# Nanobody mutations at the interface with a Thermococcus HEPN domain-containing protein

The target is a HEPN domain-containing protein from Thermococcus.

Target sequence: MEVAKYSLWDMLDSLKGAEDRNDPSSGYLYHLALSRALEVYSKFLGVEIPPASKVCHLFGDKGFRKAYMFGEFPDREFVGLFLNALERSKAENLERVITHIFKRMGGFNINGWRLRTKALDSL

Starting nanobody, numbered sequentially rather than by an antibody scheme: QVQLVESGGGLVQAGGSLRLSCTASGRTSSVSAMAWFRQAPGKERDRVSAIHIFLDVTWYHDSVKGRFTISRDNAKNTVYLQMNSLKPEDTAVYYCAAAGRPKANTADDYDYWGQGTQVTVSS

This is the structural model for those sequences.
Amino acid sequence: MEVAKYSLWDMLDSLKGAEDRNDPSSGYLYHLALSRALEVYSKFLGVEIPPASKVCHLFGDKGFRKAYMFGEFPDREFVGLFLNALERSKAENLERVITHIFKRMGGFNINGWRLRTKALDSL
Amino acid sequence: QVQLVESGGGLVQAGGSLRLSCTASGRTSSVSAMAWFRQAPGKERDRVSAIHIFLDVTWYHDSVKGRFTISRDNAKNTVYLQMNSLKPEDTAVYYCAAAGRPKANTADDYDYWGQGTQVTVSS
Repeated sequence: MEVAKYSLWDMLDSLKGAEDRNDPSSGYLYHLALSRALEVYSKFLGVEIPPASKVCHLFGDKGFRKAYMFGEFPDREFVGLFLNALERSKAENLERVITHIFKRMGGFNINGWRLRTKALDSL
Repeated sequence: QVQLVESGGGLVQAGGSLRLSCTASGRTSSVSAMAWFRQAPGKERDRVSAIHIFLDVTWYHDSVKGRFTISRDNAKNTVYLQMNSLKPEDTAVYYCAAAGRPKANTADDYDYWGQGTQVTVSS
């Protein structure tokens, strides 16, 4: 059981609860969780975490990335999801980021919920 | 803001099969999980099966494991429950439910409900 995945899942649930209550802290929780997701996934991939002040440019601009001497992030689908979540701060967009990285990180066990293992069942 | 419409219920002999469908409409992007519940007369509403929309992680009540299969078609916003080897004790009203919170477990965690569809298994 990976502690980081459960922590992100708890943050997502808390965020959705805060949004439902129109809690003023929901914007704070959103960006905290999004930043944590980038940190967790960057560490999993073994890549340098993009600095917050430059992440949009490092993800979106090849010339800026090359000039800053920053390697291309090794998951382009994640980059797209992350940039969309930065632009549109809704919990559903964060959920797409978190669930994407969970799939890439070998899945996630939700209190007895099992990842479907189609290859074993269908073959 | 999410509407759920079930179909596929009916009368079937023991050992038979039925396929339930539940189509979601409205703000479906906010939905994290969908589930099937059932309620027999005089009994509490019990969760039969569940699926997480983005992780494709599933759950089954022990009484239906190996007989029932939950699946989804993301393009149609539709969740299916394939019910095989039906028994008289499977007789109930089956409800589709949806949750915005990722930690949905009991009926109280589900925000949106369909009208229910009757399944009757004769001996």

All structures and binding effects are computed, not measured, and may be mistaken.

## CDR2 beside target E95

Given F54S and N105F, binding is expected to be weaker than that of the starting design, which remains the current lead. In CDR2, F54 lies against target E95, R96 and T99, while N105 in CDR3 has no stable partner. Serine gives up a broad aromatic surface, but the mutant cannot be placed reliably, so the cause is uncertain.

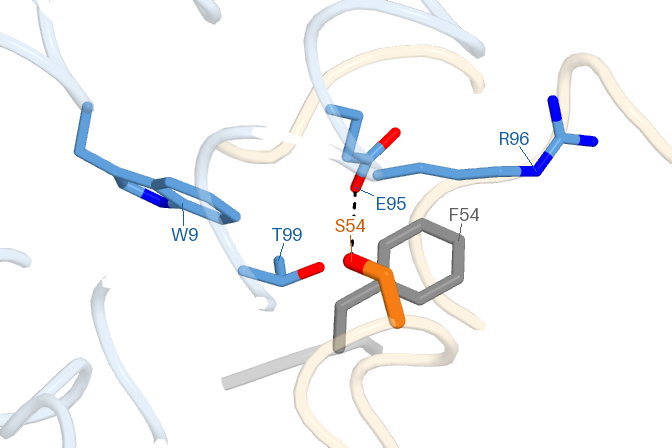
F54S is shown near target W9, E95, R96 and T99, with the old side chain gray, the new one orange and target residues blue. Here and below, any dashes link polar atoms that lie close in one sampled model; the discussion ignores those that don't recur across predictions.

With H52Y and F54S, the nanobody is predicted to bind better, and this mutant becomes the current lead. H52 touches target W9, I110 and W113, whereas Y52 keeps only I110; the small, polar S54 hydrogen-bonds to target E95. The nanobody shifts, gaining a hydrogen bond from its W59 to target N111 and losing those from its S29 and S32 to target E92 and E95. Since F54S also appears in the preceding mutant, its value may depend on its partner mutation.

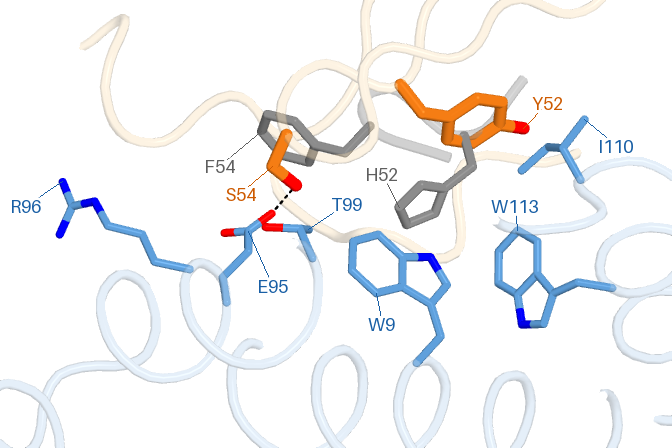
F54S and H52Y are shown with target W9, E95, T99, I110 and W113.

## CDR3 along the target helices

The G100Y and N105Y mutant has lower predicted affinity than the current lead. G100 only grazes target K16, while Y100 rests on K16 and D20 and hydrogen-bonds to E19. Y105 extends the contact with target R114 to W113 and T117, but binder W59 loses its hydrogen bond to target N111. The added contacts do not explain the decline.

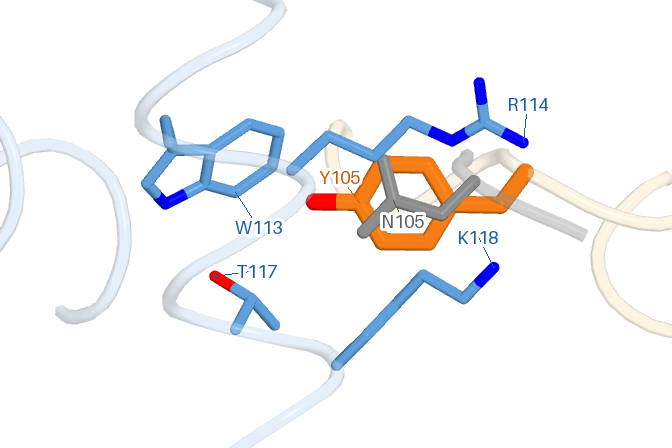
N105Y is shown with target W113, R114, T117 and K118.

The prediction for S54R with R101F is a large loss of binding. In the current lead, S54 hydrogen-bonds to target E95, and R101 forms a salt bridge with target D13. Phenylalanine cannot supply that charge, and arginine may be too long for position 54, although no reliable pose is available to test either idea.

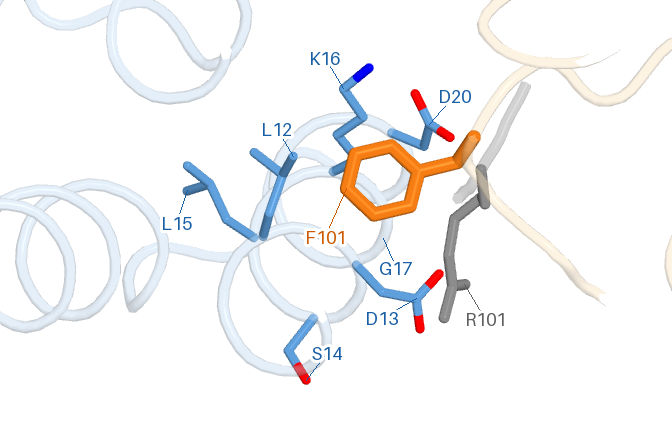
R101F is overlaid on the earlier design's pose near target D13, K16, G17 and D20.

Modelled binding improves with G100L and N105F, and both are carried forward. L100 only brushes target K16 and D20. Where N105 meets just target R114, F105 spreads across W113, R114 and T117, while binder W59 leaves target R114. A phenyl ring plausibly suits the tryptophan and the aliphatic stem of the arginine, although its contribution is not isolated and N105F also belongs to the weaker first mutant.

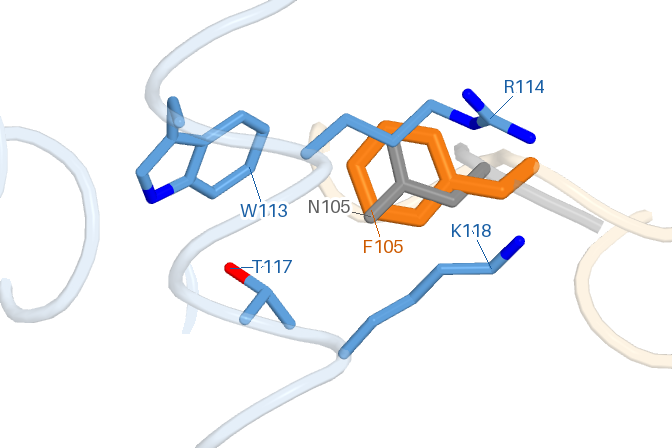
N105F is shown with target W113, R114, T117 and K118.

Given L55V and L100Y, binding is expected to be greatly diminished. In CDR2, V55 retains the leucine's contacts with target W9 and F108, though it may fill that space less well. Y100 again packs against target K16 and D20 and hydrogen-bonds to E19. Both mutants carrying Y100 fare worse, suggesting that its ring has a cost these contacts do not reveal.

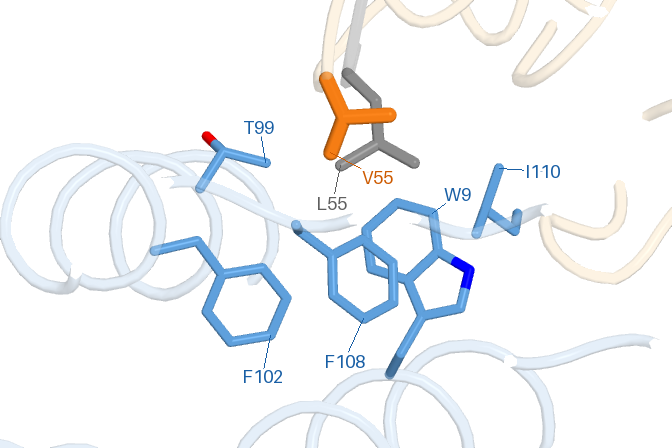
L55V is shown with target W9, T99, F102, F108 and I110.

## The hydrophobic patch and the charged contacts

With Y52V and L55F, the nanobody is predicted to bind far worse. In the current lead, Y52 covers target I110, and L55 sits against target W9 and F108. Shrinking one side chain while enlarging the other may spoil the fit to this nonpolar patch, but the mutant's placement is unresolved.

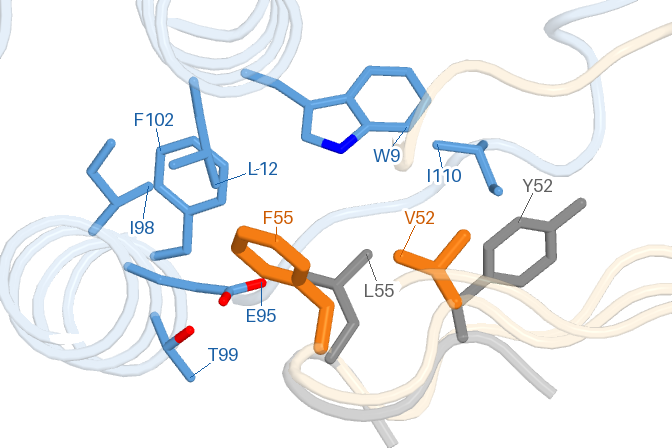
L55F and Y52V are shown with target W9, L12, T99, F102 and I110.

The S29T and K103L mutant has much lower predicted affinity. S29 in CDR1 has no persistent contact, whereas binder K103 forms a salt bridge with target D121, touches T117 and makes a backbone hydrogen bond to D13. Losing the lysine's charge is the likelier cause, though the mutant yields no dependable pose.

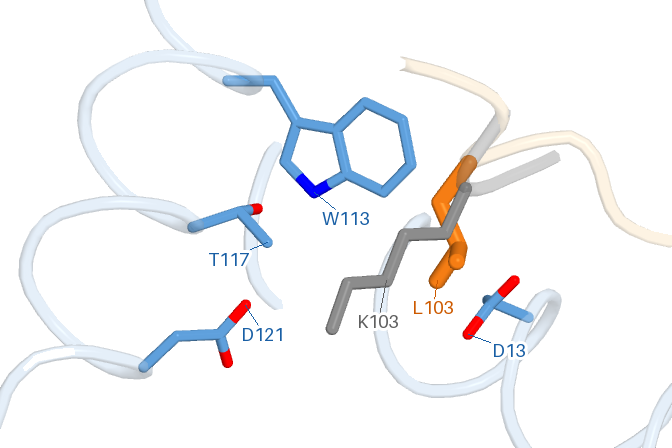
K103L is overlaid on the earlier design's pose near target D13, W113, T117 and D121.

The prediction for V57I with L100I is a gain in binding, making this mutant the current lead. I57 in CDR2 keeps the valine's contact with target I110 and offers more nonpolar surface. I100 settles against target D20, which leucine only brushes, and binder R101 no longer sits near the like-charged target R21. Closer packing and reduced repulsion could both contribute.

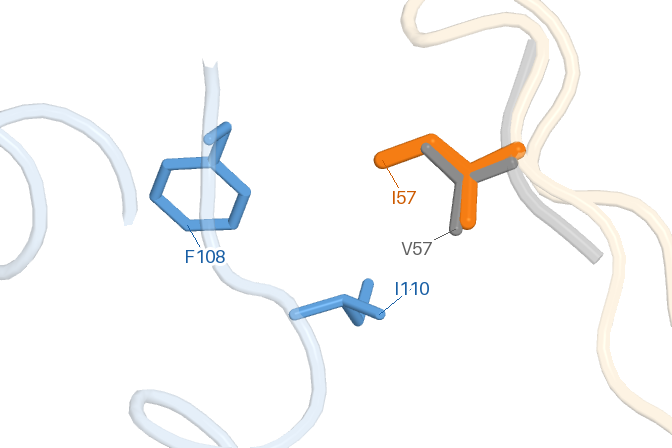
V57I is shown with target F108 and I110.

Modelled binding deteriorates sharply with S54T and I57W. T54 preserves the hydrogen bond to target E95, and W57 reaches beyond target I110 to N111. Other contacts appear, although binder P102 leaves target K16. The contacts do not account for so large a drop; the extra bulk may be hard to accommodate.

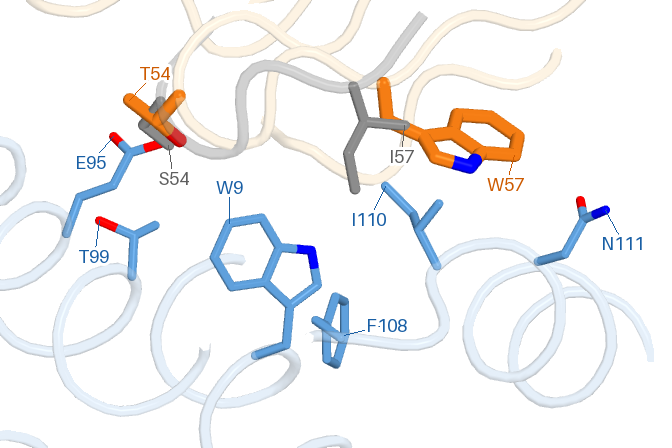
S54T and I57W are shown with target E95, T99, F108, I110 and N111.

Given S29P and L55F, much weaker binding is expected. P29 loses the serine's faint contact with target E92, while F55 keeps target W9 and F108 and adds T99 and F102. Binder R101 again approaches target R21. Both L55F mutants fare badly, consistent with a site better shaped for leucine, although proline may also strain CDR1.

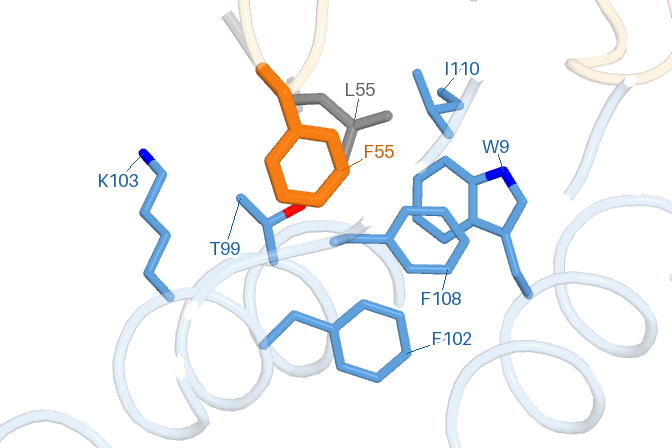
L55F is shown with target W9, T99, F102 and F108.

With Y52G and F105Q, the nanobody ends up with far poorer predicted binding. G52 gives up target I110, and Q105 keeps target W113 but not R114. The pose shifts, breaking the hydrogen bond from binder S54 to target E95 and moving binder L55 off target F108. The two rings may help hold the loops in register.

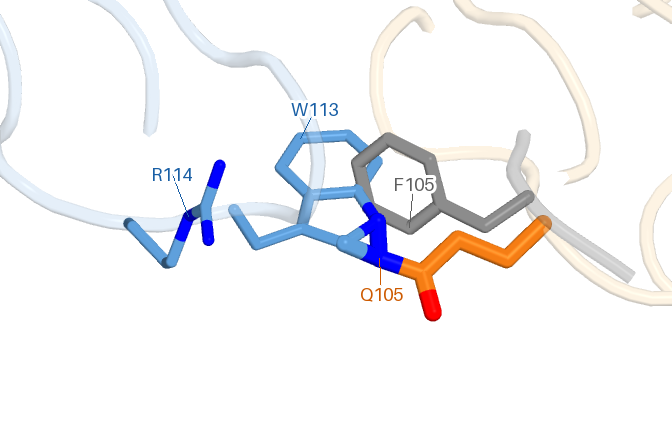
F105Q is shown with target W113 and R114.

The L55V and R101G mutant has far lower computed affinity. Valine shortens the side chain facing target W9 and F108, and glycine removes the one that pairs with target D13 and touches G17. No trustworthy pose emerges, but the poor showing of both R101 replacements suggests that the salt bridge matters.

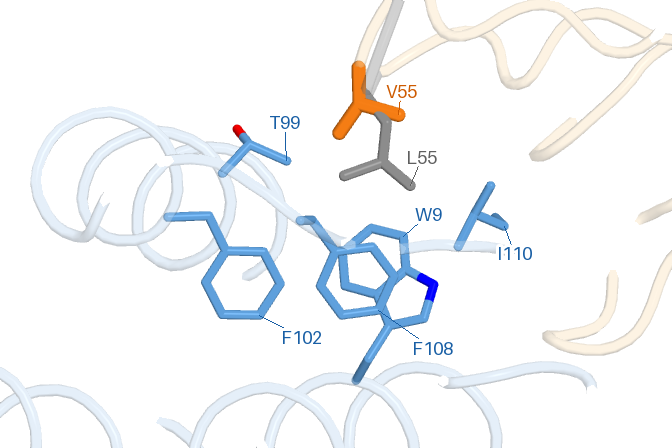
L55V is overlaid on the earlier design's pose near target W9, F102, F108 and I110.

## The surfaces around target E95, I110 and W113

The prediction for S54A with F105N is a large loss of binding. A54 still touches target E95 but lacks the hydroxyl needed to hydrogen-bond to it. N105 leaves target W113 and only skims R114. Either the missing polar bond or the missing aromatic packing could be responsible.

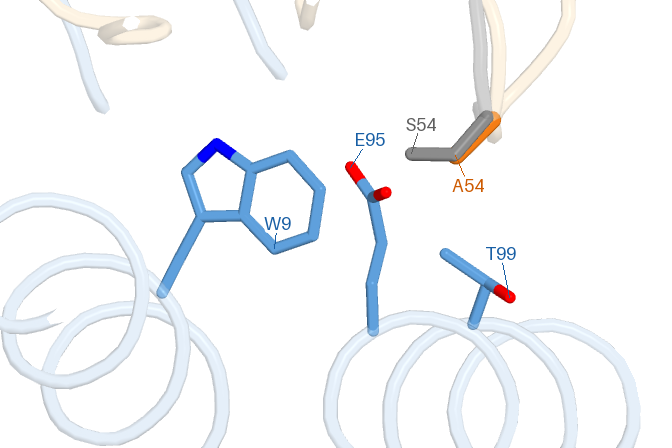
S54A is shown with target W9, E95 and T99.

Modelled binding falls steeply with S54F and F105N, which both restore starting residues. F54 regains target R96 and T99 but loses the hydrogen bond to E95, and N105 keeps only target R114. In CDR3, I100 leaves target D20, and binder K103 loses target T117 and the D121 salt bridge. Broader CDR2 contact apparently fails to offset these losses.

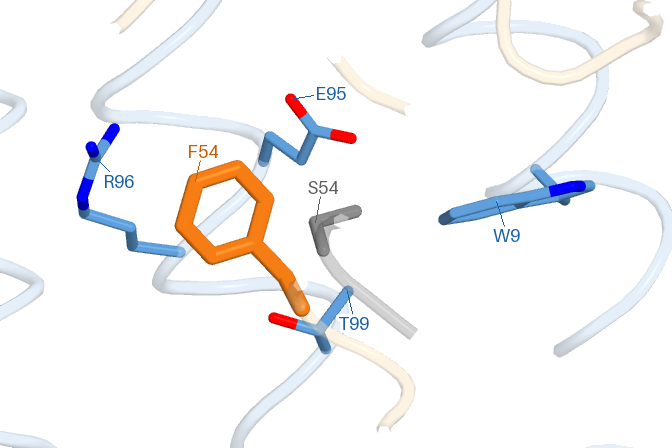
S54F is shown with target W9, E95, R96 and T99.

Given S54P and I57T, binding is expected to be much reduced. P54 touches target E95 and T99 without the serine's hydrogen bond, and T57 brings a polar group to the contact with target I110. Binder S32 and Y52 now hydrogen-bond to target E95, but binder L55 loses target W9. Poorer coverage of the hydrophobic patch may outweigh the new bonds.

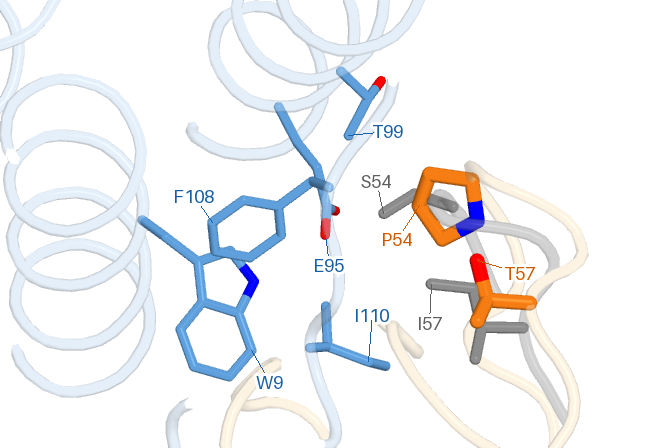
S54P and I57T are shown with target W9, E95, T99, F108 and I110.

## The interface as a whole

The best design is the lead established by V57I and L100I, carrying H52Y, F54S, V57I, G100I and N105F relative to the start. It is predicted to bind far better than the starting nanobody, and its interface is modelled with confidence.

Final sequence: QVQLVESGGGLVQAGGSLRLSCTASGRTSSVSAMAWFRQAPGKERDRVSAIYISLDITWYHDSVKGRFTISRDNAKNTVYLQMNSLKPEDTAVYYCAAAIRPKAFTADDYDYWGQGTQVTVSS

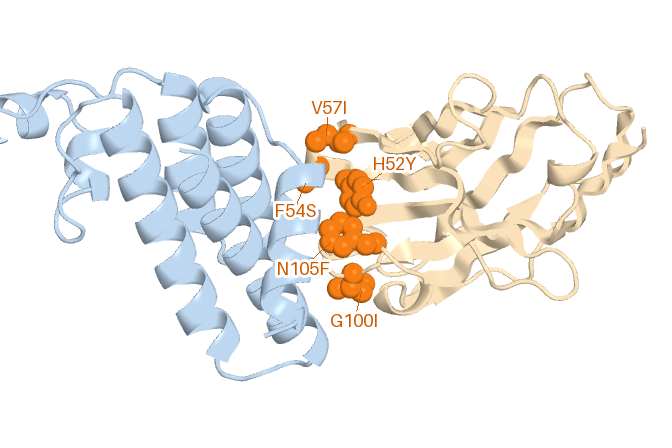
The final complex is shown with the target pale blue, the binder pale orange and the side chains that differ from the start as orange spheres.

In CDR2, the predictions favor a small hydrogen-bonding serine at position 54 facing target E95, leucine at 55 against target W9 and F108, and tyrosine at 52 with isoleucine at 57 over target I110. In CDR3, they favor isoleucine at 100 beside target D20 and phenylalanine at 105 on target W113 and R114. They also favor keeping the positive charges of binder R101 and K103 opposite target D13 and D121. Between these, binder P102 lies against target W9, D13 and K16 but is never varied.

The predictions disfavor mutants that remove those charges, strip the rings from binder positions 52 or 105, or replace S54 or L55. Mutants with tyrosine at 100 or tryptophan at 57 also fare poorly despite touching more of the target, as does the one with polar threonine at 57. Because every mutant carries paired mutations, these preferences are inferences, but together they favor closely fitting side chains and intact charge pairs over added bulk.